The surface this nanobody covered was a patch of beta strands and adjoining loops on a bacterial ferrous iron transporter FeoA-like domain-containing protein. It offered nonpolar valines, isoleucines and prolines, exposed backbone for hydrogen bonding, and the charged side chains of glutamate, arginine and lysine.

The target had this sequence: MNLDEAKKGQLIKVTRIKDDLTRMQAIRLGIAEGSVVTCREIVPAGPVVVARNKQEIAIGRSLARTISVEPY

The starting nanobody had this one: EVQLLESGGGEVQPGGSLRLSCAASGFTLSSYSMSWYRQAPGKQREWVSHITTSGNTFYAESVKGRFTISRDNAKNTLYLQMSSLRAEDTAVYYCARLEYTGDRTNLVWGQGTLVTVKP

Modelled complex:
């Protein structure tokens, strides 16, 4: 599934980020393939907020739709 | 009863600044994640900024570096400091409280405050 399809409270692992530009944007936010994060919030018409090691990170919906994840 | 009341809107010149306020009643502001949204004439309401319960802040790319969301827990009030205002920032601005019912995220809206940036 894609990151924008995650649900509040779900623990997920990033499995694939297809594009190099998209991957660089995600890395600047602290997200890479293999990252394990919790979906903290889904802002309607806004970002997906995830948490890694108590750090909250906002992923815009267009970027979130390009990030493949699976339940962890 | 949960209520959100926005204020601080008005007319401003390009490059100007405004601070919007959102007075919350019926709940403790710091216990909820909060957002600002805006709606320009003839357009859909769009997300502008978000503050989490832990105090982390996030911004739409179109306003990043120009807008700052904050809150004053003692006054139970959310703020949006807007600077370097542009014509495209003209909109009715709404504060919103995020609510979760199961898997669904719902918004409790304020009434809105109009910001007009004169050409």

Residues are numbered sequentially along each chain, not by an antibody scheme. Every structure and every effect on binding here was a computed prediction, presumably a reasonable guess, and none was measured.

At the start, the binder's Ser33 in CDR1 and His50 in CDR2 hydrogen bonded to target Glu41, while its Thr52, Ser54 and Asn56 did the same with target Glu56. The binder's Phe58 and framework Trp47 covered much of the nonpolar surface, and its Tyr37 bonded to the backbone of target Pro44. CDR3 lay along target residues 41 to 44 and reached the loop bearing Lys7 and Lys8. Each variant was made from the best design so far and compared with it.

For the variant with asparagine 56 to lysine, phenylalanine 58 to methionine and leucine 107 to glutamate, the predicted strength of binding shrank greatly. The original side chains had met target Glu56, the strand surface around Val49, and Pro44, respectively. The new binder could not be placed reliably, so there were no new contacts to inspect and no single mutation to blame.

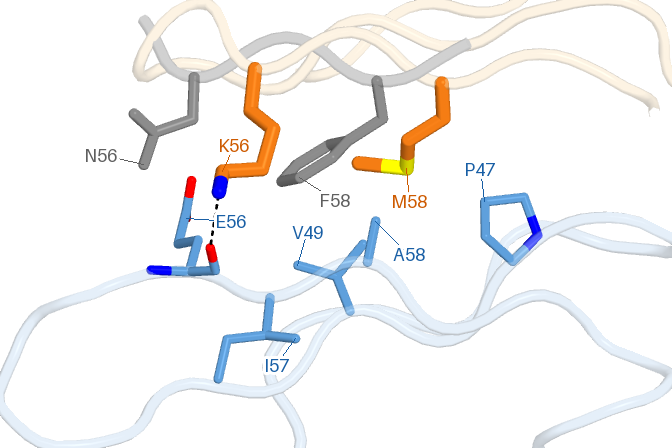
Phenylalanine 58 to methionine and asparagine 56 to lysine near target Val49, Glu56 and Ala58, with old side chains gray, new ones orange and target residues blue. Dashes in these pictures mark polar contacts in a single prediction; some don't hold up in repeat predictions, and the text doesn't count them.

Next came threonine 52 to tyrosine, predicted to be a far looser binder than the best design so far. In CDR2, the threonine had hydrogen bonded to target Glu56. The tyrosine lay against target Arg40, Glu41 and Glu56 but lacked that bond, and a new one from binder Tyr100 to Glu41 did not compensate. A short side chain with a well-placed hydroxyl seemed to suit this spot better than a broad ring.

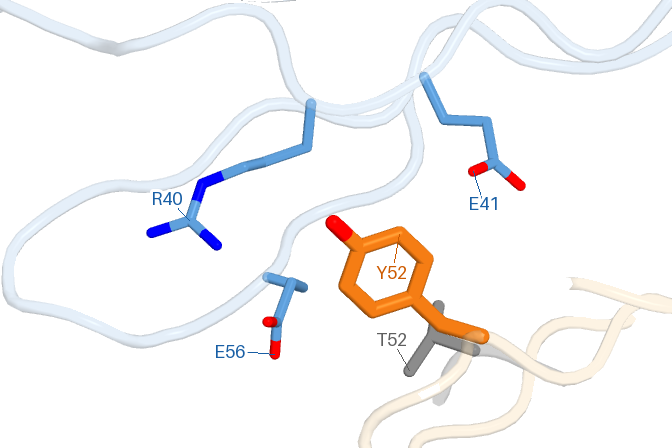
Threonine 52 to tyrosine, with target Arg40, Glu41 and Glu56.

Relative to the best design so far, serine 33 to valine with leucine 107 to alanine was expected to bind much worse. Valine lacked the hydroxyl that had bonded to target Glu41, and alanine shortened a CDR3 side chain that had rested on target Pro44. Either loss could have mattered, but the modelled complex was too uncertain to say.

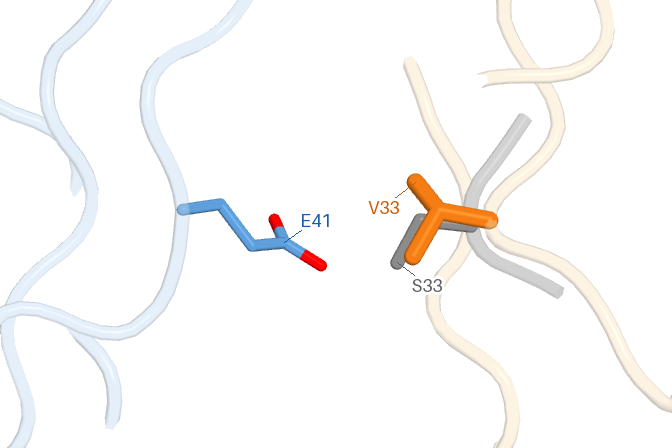
Serine 33 to valine, beside target Glu41.

The predicted effect of threonine 105 to glycine on binding was about neutral. This CDR3 threonine had bonded to the backbone of target Ile42 and leaned on Pro44, which the glycine only grazed. Binder Leu98 also shifted from target Val43 to Glu41. The threonine's contacts therefore looked dispensable, though the mutation was not kept.

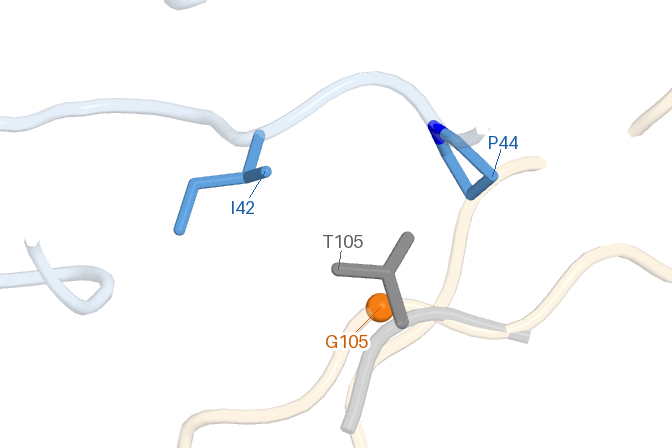
Threonine 105 to glycine, with target Ile42 and Pro44.

For the aspartate 103 to glycine variant, the computed strength of binding grew. The aspartate, in CDR3, had formed a salt bridge with target Lys7, whereas glycine hardly reached it. Hydrogen bonds from binder Ser54 and Tyr100 disappeared too, so the contacts did not explain the gain. Perhaps the salt bridge was worth little in competition with water, and glycine let the loop bend more comfortably. This became the best design so far.

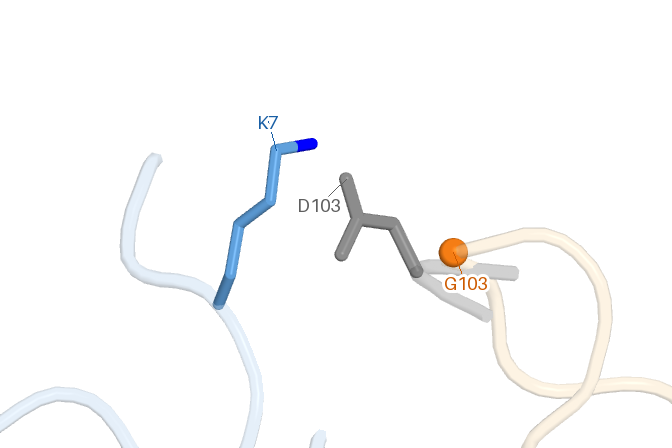
Aspartate 103 to glycine, beside target Lys7.

Then there was phenylalanine 58 to leucine, modelled as much looser than that new design. The CDR2 ring had spread across target Val49, Glu56, Ile57 and Ala58, while leucine reached only Val49 and Ala58. With nothing else mutated, this suggested that being nonpolar was not enough, and that these strands favored a broad, flat side chain.

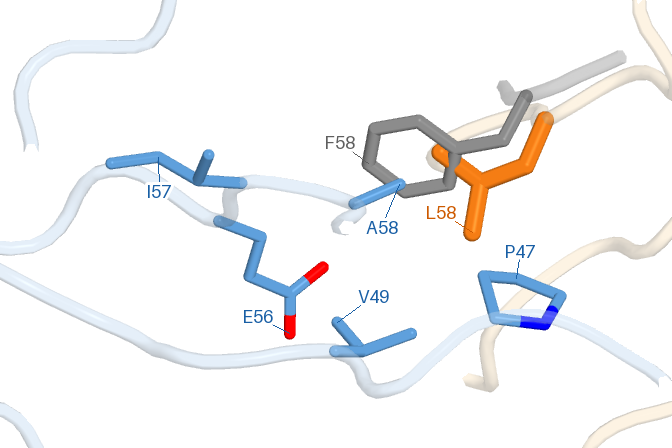
Phenylalanine 58 to leucine, with target Pro47, Val49, Glu56, Ile57 and Ala58.

Relative to the best design so far, threonine 53 to valine with serine 54 to arginine was predicted to bind better. Position 53 had no consistent contact with the target before or after. At position 54, serine had by now only brushed target Glu56, and arginine settled against it, despite approaching the like charge of target Arg40. The longer, positive side chain may have suited the glutamate, but the two CDR2 mutations were not tested apart. Both were carried forward.

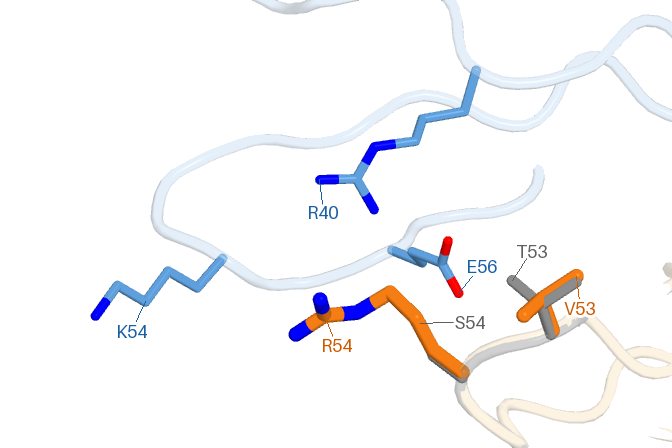
Serine 54 to arginine and threonine 53 to valine, with target Arg40, Lys54 and Glu56.

The expected effect on binding of threonine 52 to arginine with leucine 98 to isoleucine was negative. Arginine replaced the threonine's hydrogen bond with salt bridges to target Glu41 and Glu56. In CDR3, isoleucine touched target Pro44 instead of Val43, and binder Thr105 lost its bond to the target backbone. The salt bridges may not have repaid the cost of fitting a long, charged side chain there, or the isoleucine may have been responsible.

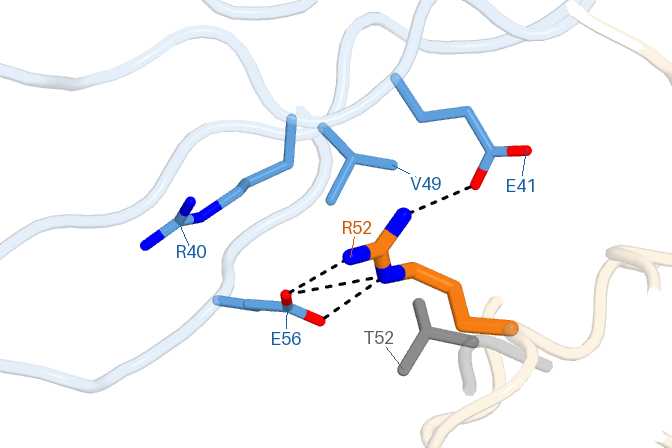
Threonine 52 to arginine, with target Arg40, Glu41, Val49 and Glu56.

For the variant with histidine 50 to tyrosine, threonine 52 to lysine and arginine 54 to asparagine, predicted binding weakened sharply. These mutations replaced the CDR2 side chains that hydrogen bonded to target Glu41 and Glu56 from positions 50 and 52, along with the arginine resting on Glu56. No trustworthy arrangement of the complex emerged, so disruption of that polar network was only a plausible explanation.

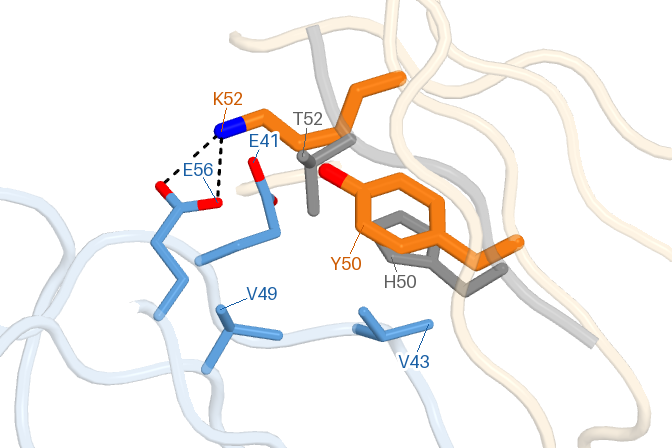
Histidine 50 to tyrosine and threonine 52 to lysine, with target Glu41, Val43, Val49 and Glu56.

Histidine 50 to aspartate with leucine 98 to phenylalanine was computed to be far looser than the best design so far. Both original residues had touched target Val43, and the histidine had bonded to Glu41. The nanobody now sat differently, with its aspartate salt bridged to target Lys13 and its phenylalanine on target Val36. Repulsion between the aspartate and Glu41 might have disfavored the original placement, although the phenylalanine could have contributed.

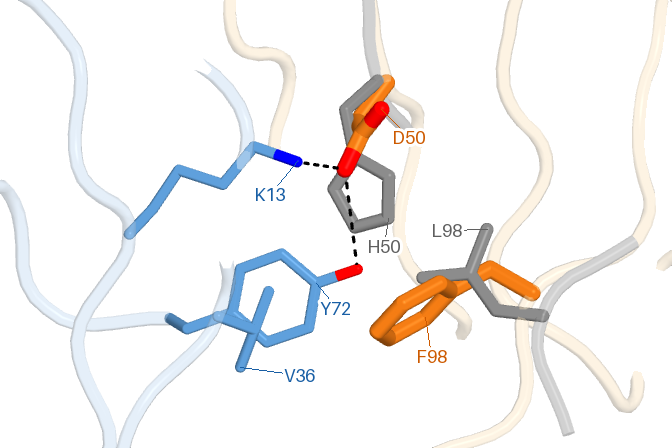
Histidine 50 to aspartate and leucine 98 to phenylalanine, with the old binder laid onto the new pose near target Lys13, Val36 and Tyr72.

Compared with the best design so far, serine 33 to arginine with serine 35 to isoleucine was expected to bind much worse. In CDR1, the first serine had bonded to target Glu41 and the second had lain just within reach of target Val43. Arginine offered the glutamate an opposite charge, yet the prediction did not settle on a dependable complex. There may have been too little room for the larger side chains.

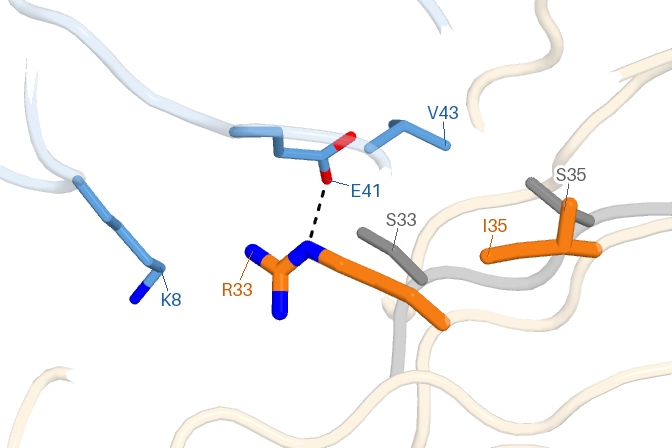
Serine 33 to arginine and serine 35 to isoleucine, with target Lys8, Glu41 and Val43.

The modelled effect on binding of arginine 54 to glutamine, phenylalanine 58 to leucine and leucine 98 to phenylalanine was negative. Glutamine scarcely met target Glu56, the new leucine kept only target Ala58, and binder Thr52 lost its hold on Glu56. Meanwhile the new phenylalanine covered target Pro44 as well as Val43, and CDR3 gained hydrogen bonds to target Lys8, Glu41 and Ile42. Those gains may have softened the loss, which was milder than with leucine at position 58 alone.

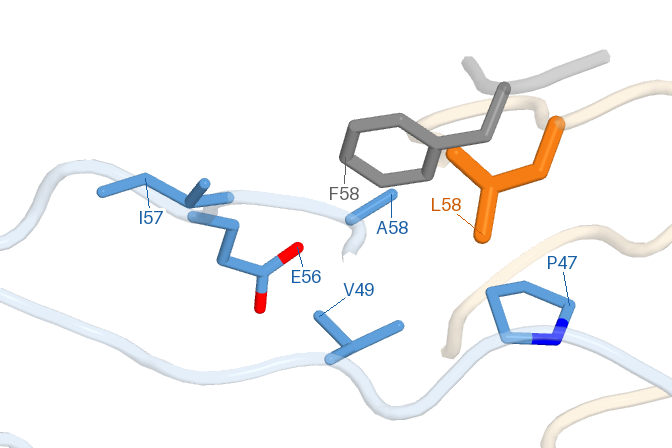
Phenylalanine 58 to leucine, near target Val49, Glu56, Ile57 and Ala58.

For the serine 33 to glycine variant, the predicted strength of binding held about steady. The serine's hydrogen bond to target Glu41 vanished, but the backbone of binder Val53 supplied another, and binder Thr52 closed against the same glutamate. One partner had apparently stood in for the other. The best design so far kept its serine.

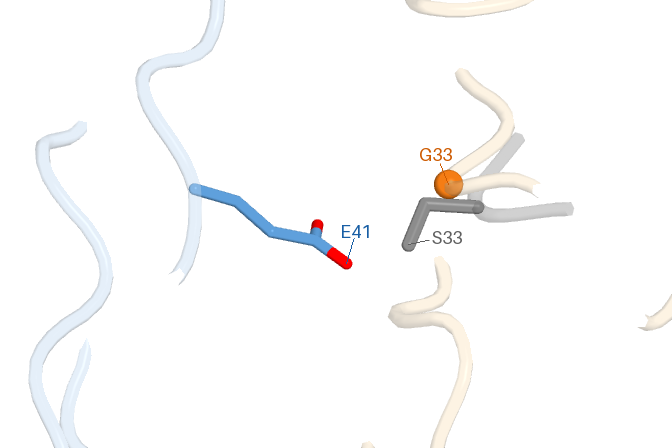
Serine 33 to glycine, beside target Glu41.

Next were arginine 54 to serine, phenylalanine 58 to isoleucine and glycine 103 to alanine, together predicted to be much looser than the best design so far. Serine hydrogen bonded to target Glu56, where arginine had rested, and alanine made fuller contact with target Lys7. Isoleucine touched target Pro47 and Ala58 but gave up Val49, Glu56 and Ile57. That fitted the earlier cost of removing the ring, though the other mutations could have shared the blame.

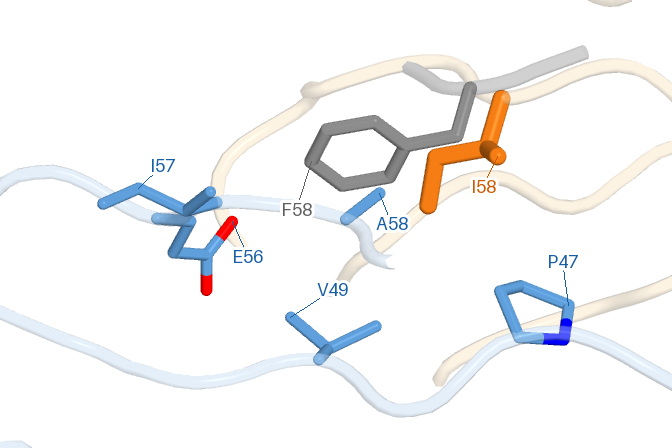
Phenylalanine 58 to isoleucine, with target Pro47, Val49, Glu56, Ile57 and Ala58.

Relative to the best design so far, leucine 98 to glutamine, threonine 105 to aspartate and leucine 107 to tryptophan gave a variant expected to bind far worse. Tryptophan stayed on target Pro44, as its predecessor had. Positions 98 and 105, however, left the target's Ile42, Val43 and Pro44 and only skimmed its Lys8. An amide and a negative charge were plausibly poor partners for that nonpolar stretch, but neither was tested alone.

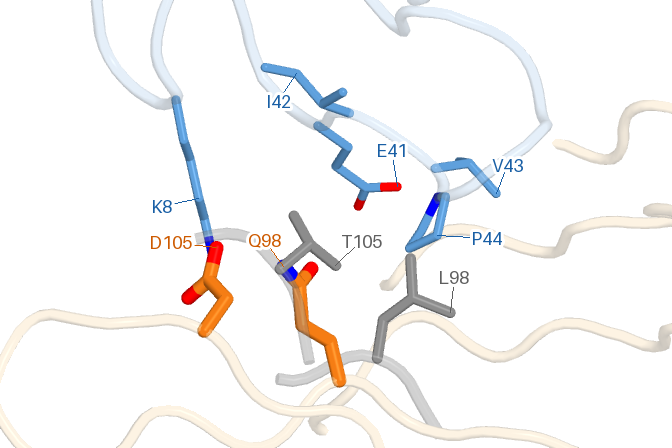
Leucine 98 to glutamine and threonine 105 to aspartate, with target Lys8, Ile42, Val43 and Pro44.

The predicted effect on binding of serine 33 to glycine, asparagine 56 to serine and threonine 105 to glycine was positive. The new serine preserved the asparagine's hydrogen bond and close contact with target Glu56, while both glycines made only glancing contact. As before with Gly33, the backbone of binder Val53 bonded to target Glu41. Binder Thr52 now pressed on target Glu41 and Val49, although binder Tyr37 eased away from target Pro44. Each glycine had been about neutral alone, so the gain could have come from the serine or from the combination, perhaps by letting CDR2 sit closer. All three mutations were carried forward.

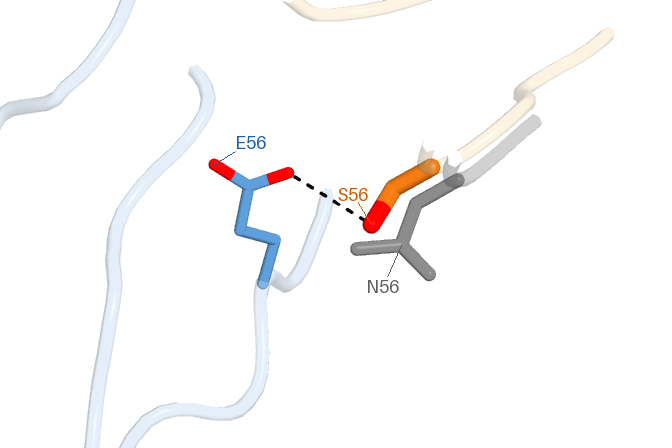
Asparagine 56 to serine, beside target Glu56.

For the variant with glycine 33 to tyrosine and leucine 98 to methionine, the computed strength of binding fell steeply. Tyrosine lay on target Glu41 and bonded to Glu56, but the recently gained contacts of binder Thr52 and Val53 were lost. Methionine kept target Val43 and Pro44 and missed Ile42, which the leucine had by then reached. The ring may have wedged CDR2 away, though the methionine's share was unknown.

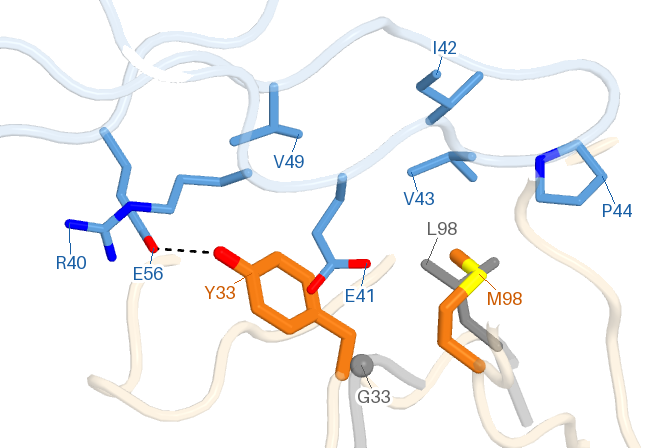
Leucine 98 to methionine and glycine 33 to tyrosine, with target Glu41, Ile42, Val43, Pro44 and Glu56.

Glycine 102 to aspartate was about indistinguishable in predicted binding from the best design so far. The CDR3 glycine had only just reached target Lys7, and aspartate formed a salt bridge with it. As at position 103, pairing with this loop lysine seemed to earn little, and the mutation was not kept.

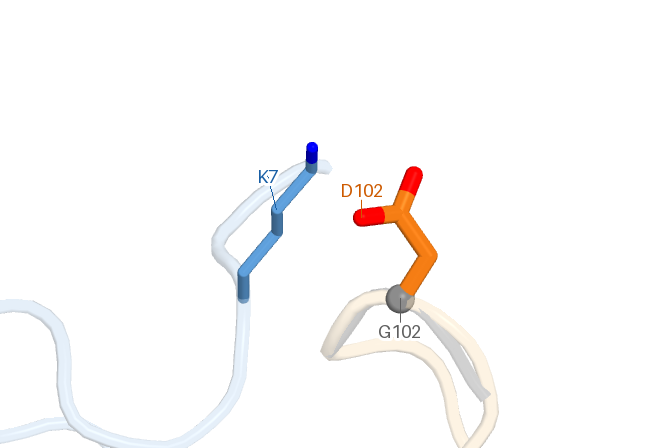
Glycine 102 to aspartate, beside target Lys7.

Against the best design so far, serine 35 to alanine with arginine 54 to isoleucine was predicted to bind worse. Alanine lost the serine's faint contact with target Val43. Isoleucine stayed on target Glu56 but not on Arg40, which the arginine had come to lie against, and binder Thr52 parted from target Val49. The arginine's reach may have outweighed its awkward neighboring charge, although the alanine could also have mattered.

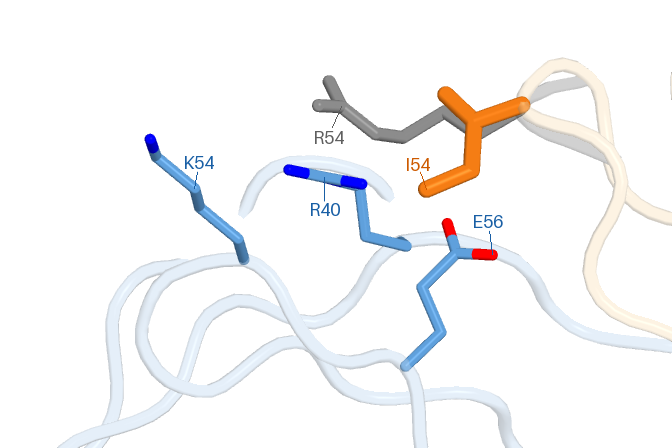
Arginine 54 to isoleucine, with target Arg40, Lys54 and Glu56.

The best design overall thus carried serine 33 to glycine, threonine 53 to valine, serine 54 to arginine, asparagine 56 to serine, aspartate 103 to glycine and threonine 105 to glycine. It was predicted to bind far better than the starting nanobody, and its interface was modelled with confidence.

Its sequence was: EVQLLESGGGEVQPGGSLRLSCAASGFTLSSYGMSWYRQAPGKQREWVSHITVRGSTFYAESVKGRFTISRDNAKNTLYLQMSSLRAEDTAVYYCARLEYTGGRGNLVWGQGTLVTVKP

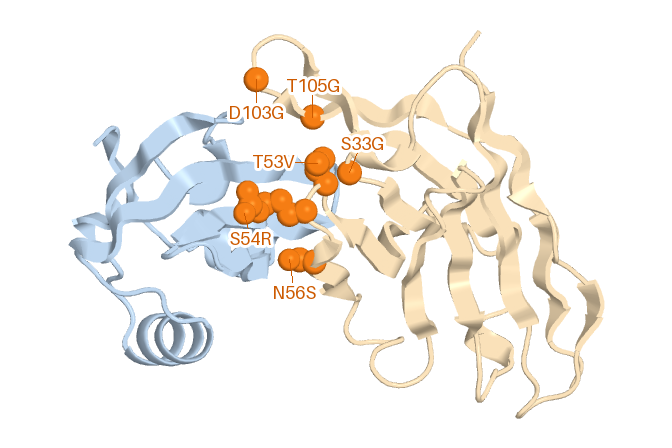
The whole final complex, with the target pale blue, the binder pale orange and the side chains that differ from the start as orange spheres.

What the predictions favored for this target was, first, broad nonpolar cover. The clearest case was the binder's Phe58, whose ring spanned the strands around target Val49 and Ala58, and every variant that replaced it fared worse. The binder's Leu98 and Leu107 covered the target from Ile42 to Pro44, and were replaced only in poorer variants with other mutations. Its aromatic Tyr37, Trp47 and Tyr100 also contributed contacts, but were never varied.

Around the target's Glu41 and Glu56, the predictions favored compact hydrogen bond donors on the binder: His50, Thr52, Ser56 and the backbone of Val53. They favored glycine or serine at position 33, and accommodated a long arginine at 54. In CDR3, glycine was preferred to aspartate at 103 and tolerated at 105.

The predictions argued against losing the ring at binder position 58 or adding bulk at 52. Less directly, since those mutations came in groups, they argued against bulk at 33, replacing His50, and putting strongly polar groups against the target's nonpolar stretch. They also gave no reason to chase salt bridges, because no variant that added one was expected to bind better, while the one that removed the bridge to target Lys7 was.